User: The target is a bacterial monooxygenase.

Target sequence: MSLHVVAELRAASGQEDRLRTTLEALIEPSLAEEGAISYQPFVDPNDPRHWVMVEEWTDNDALEAHFRTPHFQHAAKVLEDVLAEPLVVRRLTPA

Starting antibody Fv, numbered sequentially along each chain: VH: EVQLVESGGGLVQPGGSLRLSCAASGFTVSDYAIHWVRQAPGKGLEWVAYINPVLSLTSYADSVKGRFTISADTSKNTAYLQMNSLRAEDTAVYYCARGDFGRSGAFAYWGQGTLVTVSS VL: DIQMTQSPSSLSASVGDRVTITCRASQSIDDYLAWYQQKPGKAPKLLIYSATKLQSGVPSRFSGSRSGTDFTLTISSLQPEDFATYYCQQSYDSPYTFGQGTKVEIK

The predicted pose of the binder on its target:
């Protein structure tokens, strides 16, 4: 059974564009990974600081491999500069 | 108030094992990367390992790979450094440290350290 | 691994002196450079992050600068409490290496 992931991100004030650019740059490389099924950003239309990544991976090993990719590692360093609070990652299975 | 308190240091023979604890307060340990840094007597700082619990990532300095294991226990709000196959050159004060958001990975918070002595 | 070459290894200075410590990265690390102060028997204390930014509660006599892969910590007018050992550290890539340290001693 595949793994569904919801990741929540909130930019620090003034860092909204950097957060957007960082997340958008992850889409194509992440979808090219073995085990990626879907990888889609959402943004609150009334709060550009608030982003939600909705993802699907073949299993947890695929998600953990994603975190080790060069493209994710680069993004993670930028996220430390631009987030106002810790990244939240929820691993989910269909009800 | 953010605090880190190390414990578990002591005297151990070469080849022995020791587990260090880094008890966190004022924050949830699983929300941040936690690092271990050591300092041999009269020497400089050496980065040892980190754990990022959110991303399930660990990394180690070459000098400790295969011998040391970093972990975190959210229910106890504590990070651990399991040190196996200890050598005389592992003798040091061991600090745990944490970054802060907006600091580009700089260690804004440090514990006061725990001494590990590896001697026959 | 990224090597951080710090100089000098020690220096002697008087209260009121301007002190400059340098650190060079073996490759580009962008602004992922921190400076720490450490006094005997104490944990290091963060002074400068992101190469040039002053940590909260640190006196303004401390400043950091960058030129390419060369980084400088400057103390504009040395105070008695500034006699300590100073370290740079890169946070660009693991292992997150430190410079060798610079001991600032009273002349």
């Amino acid at each position: 059974m595949s793994l569904h992931v919801v990741a929540e991100l909130r930019a620090a004030s003034g860092q909204e564009d950097r957060l957007r650019t960082t997340l958008e740059a992850l889409i194509e490389p992440s979808l090219a990974e073995e085990g990626a099924i879907s990888y889609q950003p959402f943004v609150d239309p009334n709060d550009p600081r608030h982003w939600v990544m909705v993802e699907e991976w073949t299993d947890n090993d695929a998600l953990e491999a994603h975190f080790r990719t060069p493209h994710f590692q680069h993004a993670a360093k930028v996220l430390e500069d631009v987030l106002a609070e810790p990244l939240v990652v929820r691993r989910l299975t269909p009800a | 108030e953010v605090q880190l308190v190390e414990s578990g240091g002591g005297l151990v023979q070469p080849g022995g094992s020791l587990r260090l604890s880094c008890a966190a307060s004022g924050f949830t340990v699983s929300d941040y990367a936690i690092h271990w840094v050591r300092q041999a007597p009269g020497k400089g700082l050496e980065w040892v390992a980190y754990i990022n619990p959110v991303l399930s990532l660990t990394s180690y300095a070459d000098s400790v790979k295969g011998r040391f294991t970093i972990s975190a226990d959210t229910s106890k709000n504590t990070a651990y450094l399991q040190m196996n196959s200890l050598r005389a050159e592992d003798t040091a004060v061991y600090y745990c440290a944490r970054g802060d958001f907006g600091r580009s990975g700089a260690f804004a918070y440090w514990g006061q350290g725990t001494l590990v002595t590896v001697s026959s | 691994d990224i090597q951080m070459t710090q100089s000098p290894s020690s220096l002697s200075a008087s209260v009121g002196d301007r002190v400059t410590i340098t650190c060079r990265a073996s490759q580009s690390i962008d602004d992922y450079l921190a400076w720490y102060q450490q006094k005997p028997g104490k944990a290091p204390k963060l002074l400068i992050y992101s190469a040039t930014k002053l940590q909260s509660g640190v006196p303004s006599r401390f400043s950091g600068s960058r030129s390419g892969t060369d980084f400088t910590l400057t103390i504009s007018s040395l105070q008695p409490e500034d006699f300590a050992t100073y370290y740079c550290q890169q946070s660009y890539d693991s292992p997150y290496t430190f410079g060798q340290g610079t001991k600032v001693e009273i002349k």

Expert: All structures and binding effects discussed here are computed by a model, not measured.

User: What happens with VL Y32R/Y92D as the first step?

Expert: Predicted affinity increases, and both swaps are carried forward. VL Y32 offers a hydrogen bond to target D81, whereas arginine forms salt bridges with target E80 and D81, lies against K77 and hydrogen-bonds to its backbone. VL D92 keeps the tyrosine's backbone hydrogen bond to target K77 and adds a salt bridge. Elsewhere, VH S56 gains hydrogen bonds to target E64 and R68, though VL D31 comes near the like-charged target D81. Complementing this patch's charges probably helps, but neither swap can be credited alone.

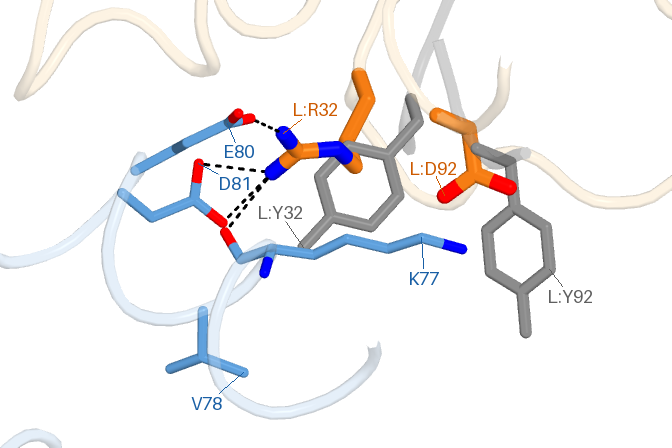
VL Y32R/Y92D, with old side chains in gray, new ones in orange, and target K77, E80 and D81 in blue. The close-ups each come from a single predicted structure, whose polar contacts are dashed; the discussion ignores those that don't recur across predictions.

User: What about VH S56G with VL R32Y?

Expert: Predicted affinity decreases against the best design so far, so neither swap stays. Glycine gives up the serine's hydrogen bonds to target E64 and R68. The restored tyrosine still rests on target K77 but cannot form salt bridges with E80 and D81. Either loss could be responsible.

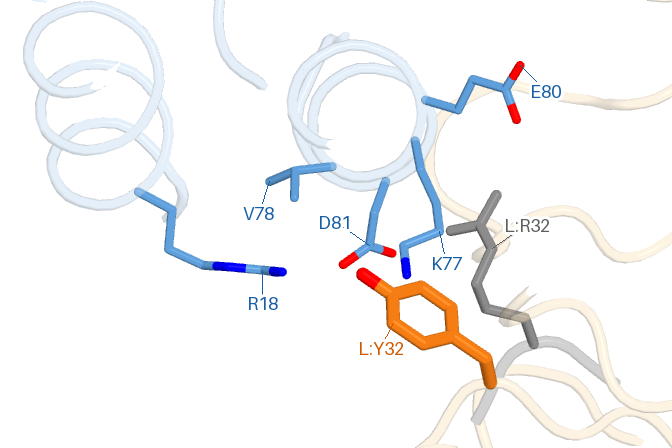
VL R32Y beside target K77, E80 and D81.

User: How does VH L55I/L57V fare?

Expert: The pair decreases predicted affinity and is dropped. VH I55 meets target F67 and F72 as leucine does, but the shorter VH V57 leaves target R68 and only grazes Q73. VH S56 loses its hydrogen bond to target E64, and the salt bridge to target K77 passes from VL D92 to VL D93. Even conservative swaps seem able to disturb the fit.

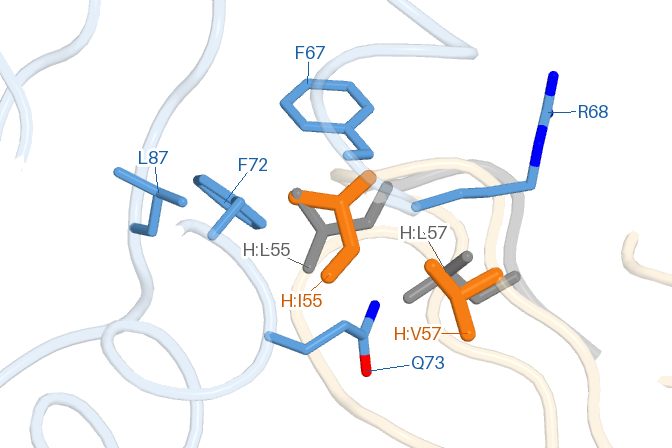
VH L55I/L57V with target F67, R68, F72 and Q73.

User: And VL R32Y/D93S?

Expert: Predicted affinity decreases sharply, leaving the best design so far unchanged. The model cannot place this variant reliably, so its contacts are unknown. VL D93 only brushes target K77 beforehand, while VL R32 pairs with target E80 and D81, which makes losing the arginine the likelier cause.

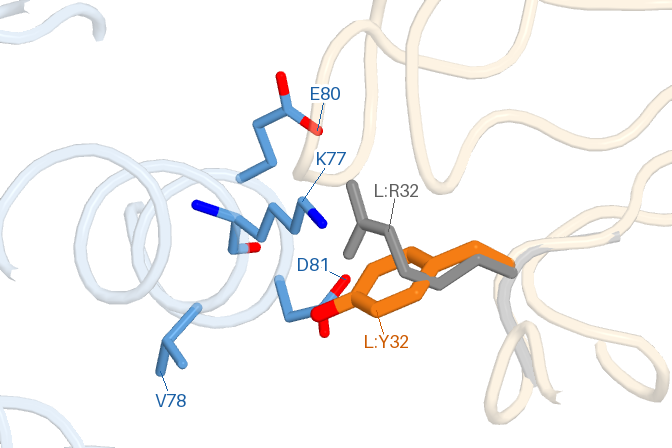
VL R32Y laid onto the earlier design's pose, near target K77, E80 and D81.

User: What does VH D100V/F101R do?

Expert: It decreases predicted affinity, and both swaps are discarded. Valine loses the aspartate's marginal contact with target E80. The ring of VH F101 lies against target L83, E85 and P86, whereas arginine hydrogen-bonds to the backbone of L83 and A84. VH R103 gains a salt bridge to target D81, but VH G102 loses its backbone hydrogen bond with target E80. The new polar contacts apparently do not repay what is lost.

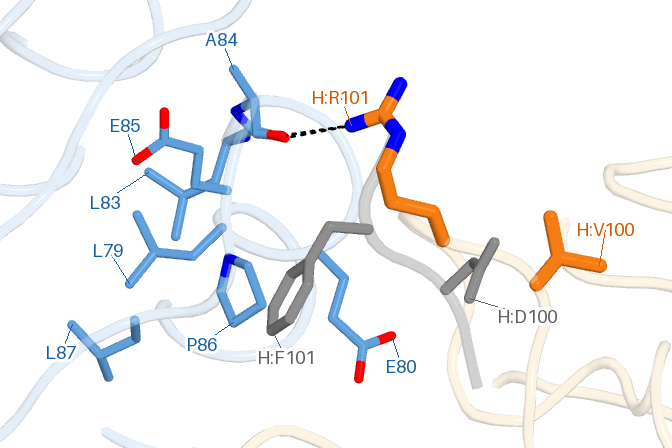
VH D100V/F101R with target E80, L83, A84, E85 and P86.

User: Suppose the step is VH L55S/F101D.

Expert: There is a large decrease in predicted affinity, so it is set aside. The antibody adopts a different pose, with VH S55 still against target F67 and F72, but VH D101 touching target V88 and forming a salt bridge with R90. An aspartate may be unwelcome at the old site beside acidic target E85, and serine offers less nonpolar surface than leucine.

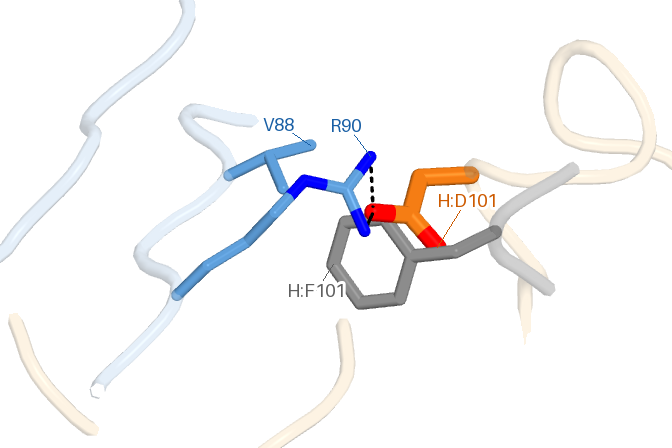
VH F101D near target V88 and R90, with the old binder laid onto the new pose.

User: What about VH G99I alone?

Expert: Predicted affinity increases, and the swap is kept. Neither residue holds a consistent target contact in this comparison. However, VH F101 now also leans on target E80, VH S104 gains a backbone hydrogen bond to target D81, and VL D31 no longer crowds that like charge. Replacing a flexible glycine may help indirectly by shaping CDR-H3.

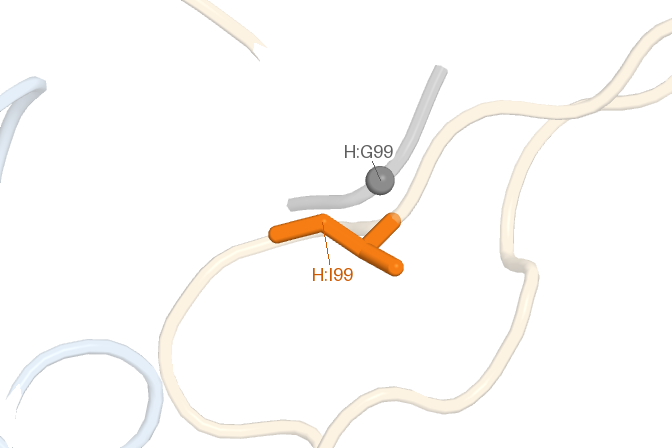
VH G99I, with no target residue close enough to be drawn.

User: How does VH D31S/F101L compare?

Expert: It increases predicted affinity and becomes the best design so far. VH S31 sits against target P86 just as aspartate does. VH L101 retains the ring's contacts with target E80, E85 and P86, though not L83. Meanwhile VH S56 gains a hydrogen bond to target R91, and VH L57 settles against target R68. Less negative charge near an acidic surface could help, as could a smaller hydrophobic side chain, but this step does not separate them.

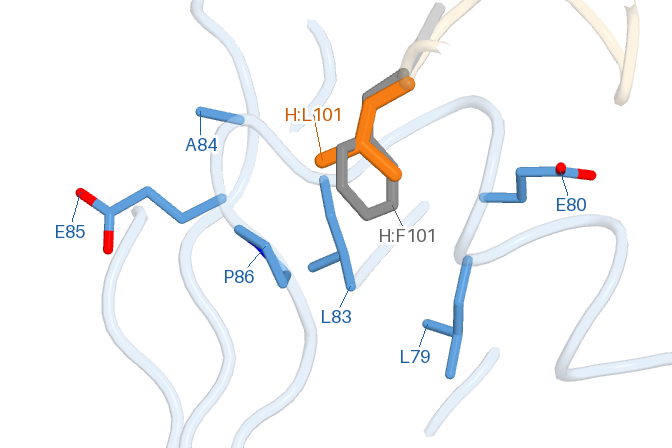
VH F101L with target E80, L83, E85 and P86.

User: What comes of VH L101Y with VL R32Y?

Expert: Predicted affinity decreases steeply, and neither is adopted. VH Y101 touches the same target residues as leucine, while VL Y32 merely rests against target D81, without the arginine's salt bridges to E80 and D81. VH L57 also loses target R68. Lost charge pairing is a plausible cause, though the bulkier VH side chain may contribute.

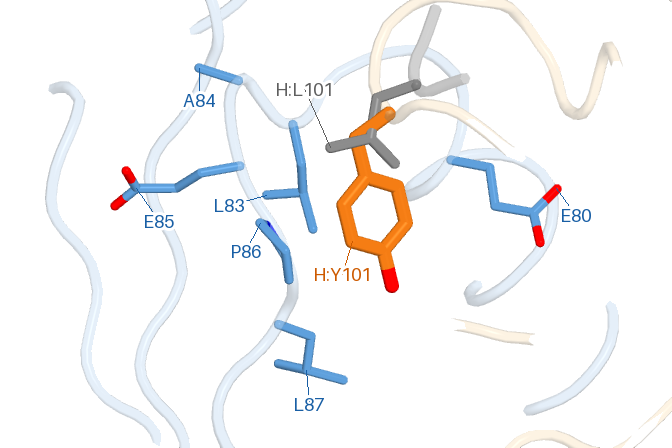
VH L101Y beside target E80, E85 and P86.

User: And VH L55F/G105W?

Expert: This step greatly decreases predicted affinity and is rejected. Beforehand, VH L55 nestles against target F67 and F72, and VH G105 just reaches target E80. No trustworthy pose emerges afterward, so crowding by the larger rings is only a guess.

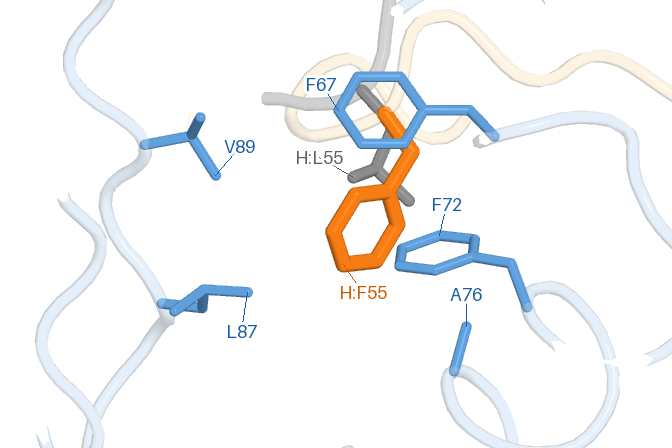
VH L55F with target F67, F72, A76 and L87.

User: What is the result of VH P53R/R103H?

Expert: Predicted affinity increases, so both swaps join the best design so far. Neither proline nor arginine at VH position 53 engages the target consistently, and VH H103 only skims target D81, like the arginine it replaces. The contacts do not explain this gain.

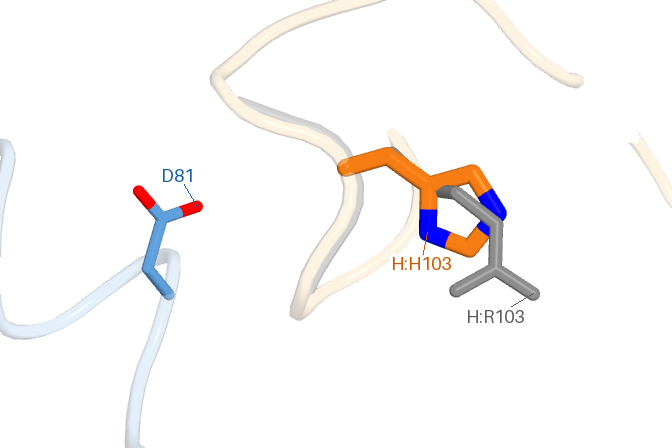
VH R103H near target D81.

User: How about VH L55I/G102D?

Expert: A decrease in predicted affinity rules the pair out. VH I55 still meets target F67 and F72, and VH D102 preserves the backbone-to-backbone hydrogen bond with target E80, but VH S104 loses a hydrogen bond to target D81. An added acid near those two carboxylates may be unfavorable, and isoleucine's different branching could also matter.

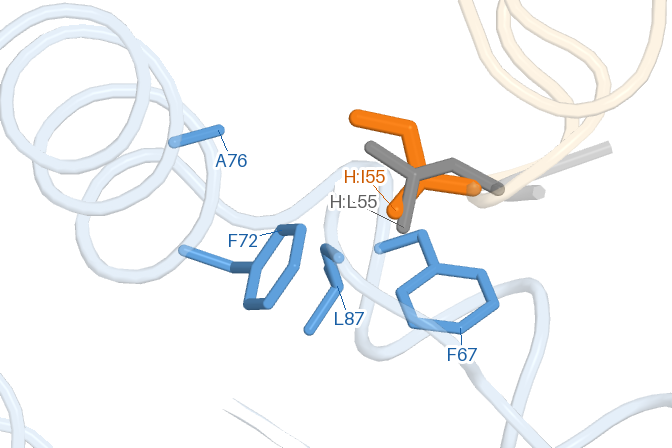
VH L55I beside target F67 and F72.

User: What follows from VH Y32W/L55G?

Expert: Predicted affinity decreases markedly, and the swaps are left behind. VH Y32 normally lies against target P86, and VH L55 against target F67 and F72. Neither replacement keeps a stable contact, and the antibody sits differently. These nonpolar contacts may help hold its orientation.

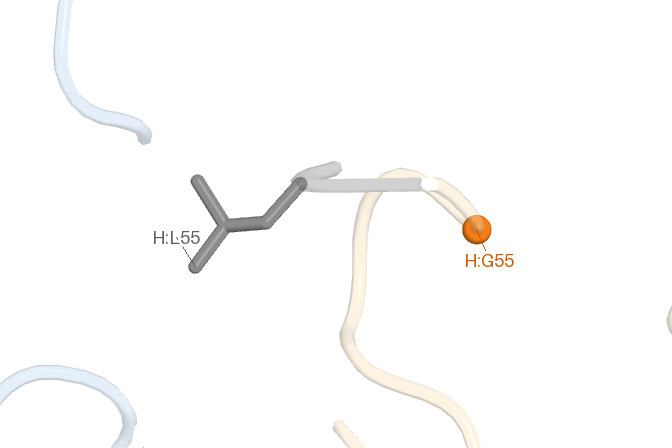
VH L55G with the old binder laid onto the new pose and no target residue near enough to draw.

User: What if the swaps are VH S31L/G102N?

Expert: Predicted affinity decreases, so the best design so far stands. VH L31 stays on target P86, while VH N102 keeps the backbone bond with target E80 and adds a hydrogen bond to the backbone of L83. However, VH V54, S56 and L57 lose their respective contacts with target L87, R91 and R68, and VL R32 approaches the like-charged target K77. The local gain seems outweighed by costs elsewhere.

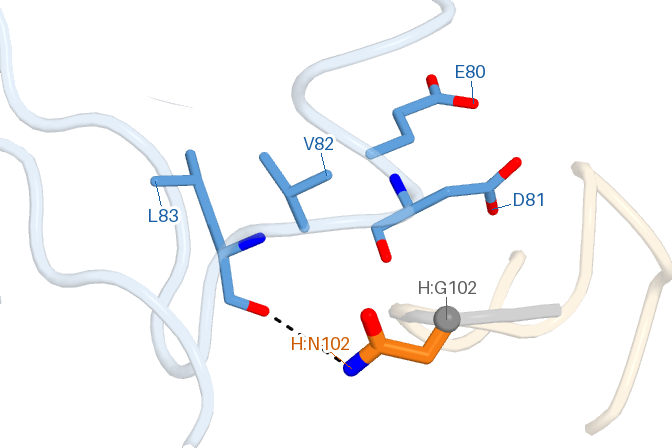
VH G102N with target E80, D81, V82 and L83.

User: Where does VH L55I/L101G land?

Expert: It brings a large decrease in predicted affinity and is not kept. The model finds no dependable placement, so new contacts cannot be read. Glycine removes the side chain that covers target E80, E85 and P86 and may loosen the loop, while isoleucine reshapes the residue facing target F67 and F72.

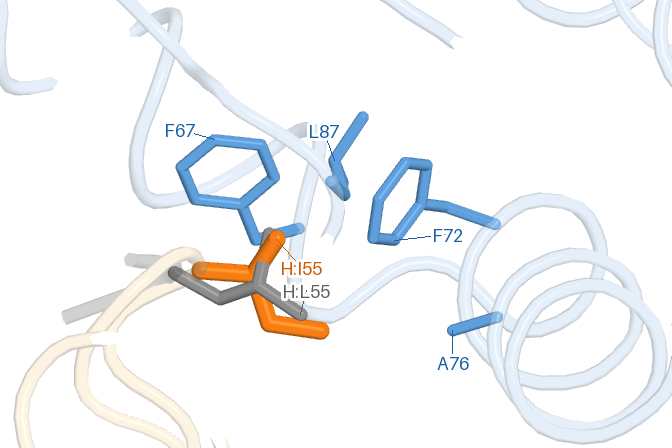
VH L55I with target F67, F72, A76 and L87.

User: And VH L55R/L57G?

Expert: Predicted affinity decreases strongly, so both leucines remain. VH R55 still contacts target F67 and F72, reaches A76 and even forms a salt bridge with E80. But VH G57 gives up target R68, and VH S104 loses a hydrogen bond to target D81. Those losses, perhaps with the cost of placing a charge on an aromatic patch, appear to outweigh the new bridge.

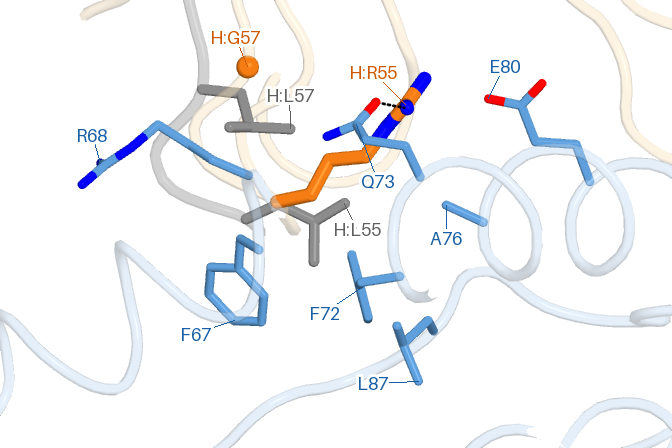
VH L55R/L57G with target F67, R68, F72, A76 and E80.

User: What does VH V54P with VL D92P give?

Expert: The combination decreases predicted affinity substantially and is dropped. VH P54 trades the valine's contacts with target L87 and V89 for a backbone hydrogen bond to R91. VL P92 keeps the backbone bond to target K77 but loses the salt bridge. VL D93 takes over that pairing, while VL R32 stops resting on the lysine. Lost packing and proline's backbone constraints are both possible causes.

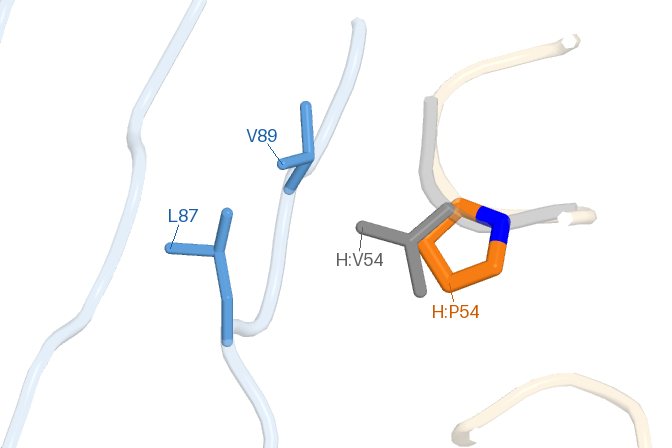
VH V54P beside target L87 and V89.

User: How does VH S31D/S104W turn out?

Expert: Predicted affinity decreases by a wide margin, and neither swap is retained. The pose is too uncertain to interpret. VH S104 hydrogen-bonds to target D81 through both backbone and side chain, and tryptophan replaces its hydroxyl with a bulky ring. That may disrupt the fit, though restoring the acid at VH position 31, beside target P86, could also contribute.

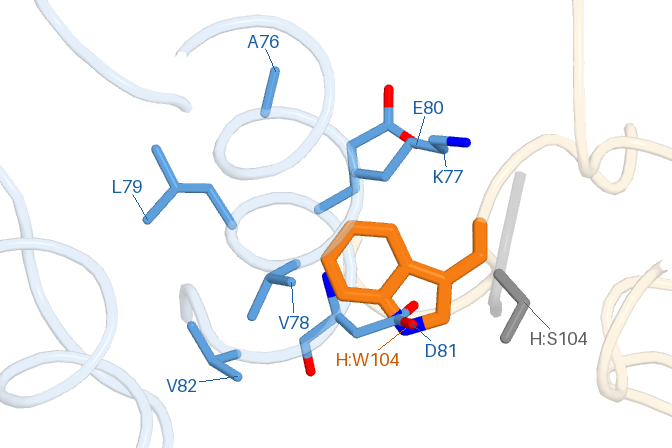
VH S104W laid onto the earlier design's pose, near target K77, E80 and D81.

User: Which design is best overall?

Expert: It carries VH D31S/P53R/G99I/F101L/R103H and VL Y32R/Y92D. Predicted affinity increases greatly over the start, and the interface is modelled with confidence.

Its sequence: VH: EVQLVESGGGLVQPGGSLRLSCAASGFTVSSYAIHWVRQAPGKGLEWVAYINRVLSLTSYADSVKGRFTISADTSKNTAYLQMNSLRAEDTAVYYCARIDLGHSGAFAYWGQGTLVTVSS VL: DIQMTQSPSSLSASVGDRVTITCRASQSIDDRLAWYQQKPGKAPKLLIYSATKLQSGVPSRFSGSRSGTDFTLTISSLQPEDFATYYCQQSDDSPYTFGQGTKVEIK

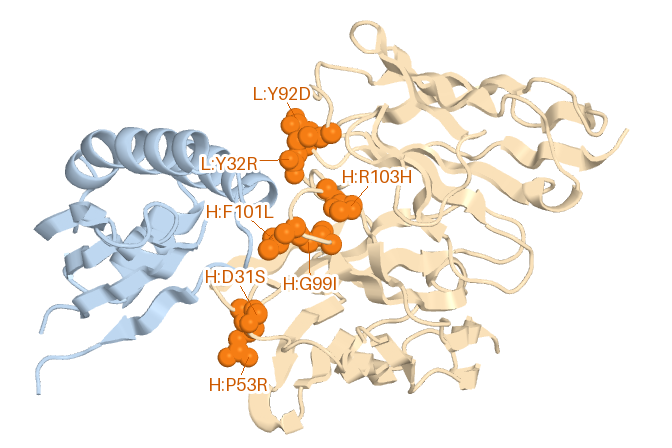
The whole final complex, with the target pale blue, the binder pale orange and side chains that differ from the start as orange spheres.

User: What does this target want from a binder?

Expert: The predictions favor complementary charges at target K77, E80 and D81, with VL R32 for the acids and VL D92 for the lysine. Small residues suit the neighboring loop, where VH G102 hydrogen-bonds to the backbone of target E80 and VH S104 to target D81.

They also favor moderately sized hydrophobic side chains: VH L55 on target F67 and F72, VH V54 on target L87 and V89, VH L57 along target R68, and VH L101 across target E80, E85 and P86. VH I99, the only swap tested alone, touches target E80 in the final model. VH S31 and Y32 meet target P86, and the hydroxyl of VH S56 bonds to target E64 and R91.

The predictions disfavor tyrosine in place of VL R32, replacing VH L55, and putting acids at VH positions 101 and 102 or tryptophan at 104 and 105, although each warning rests on paired swaps. They generally favor preserving the existing fit over adding a polar contact at its expense.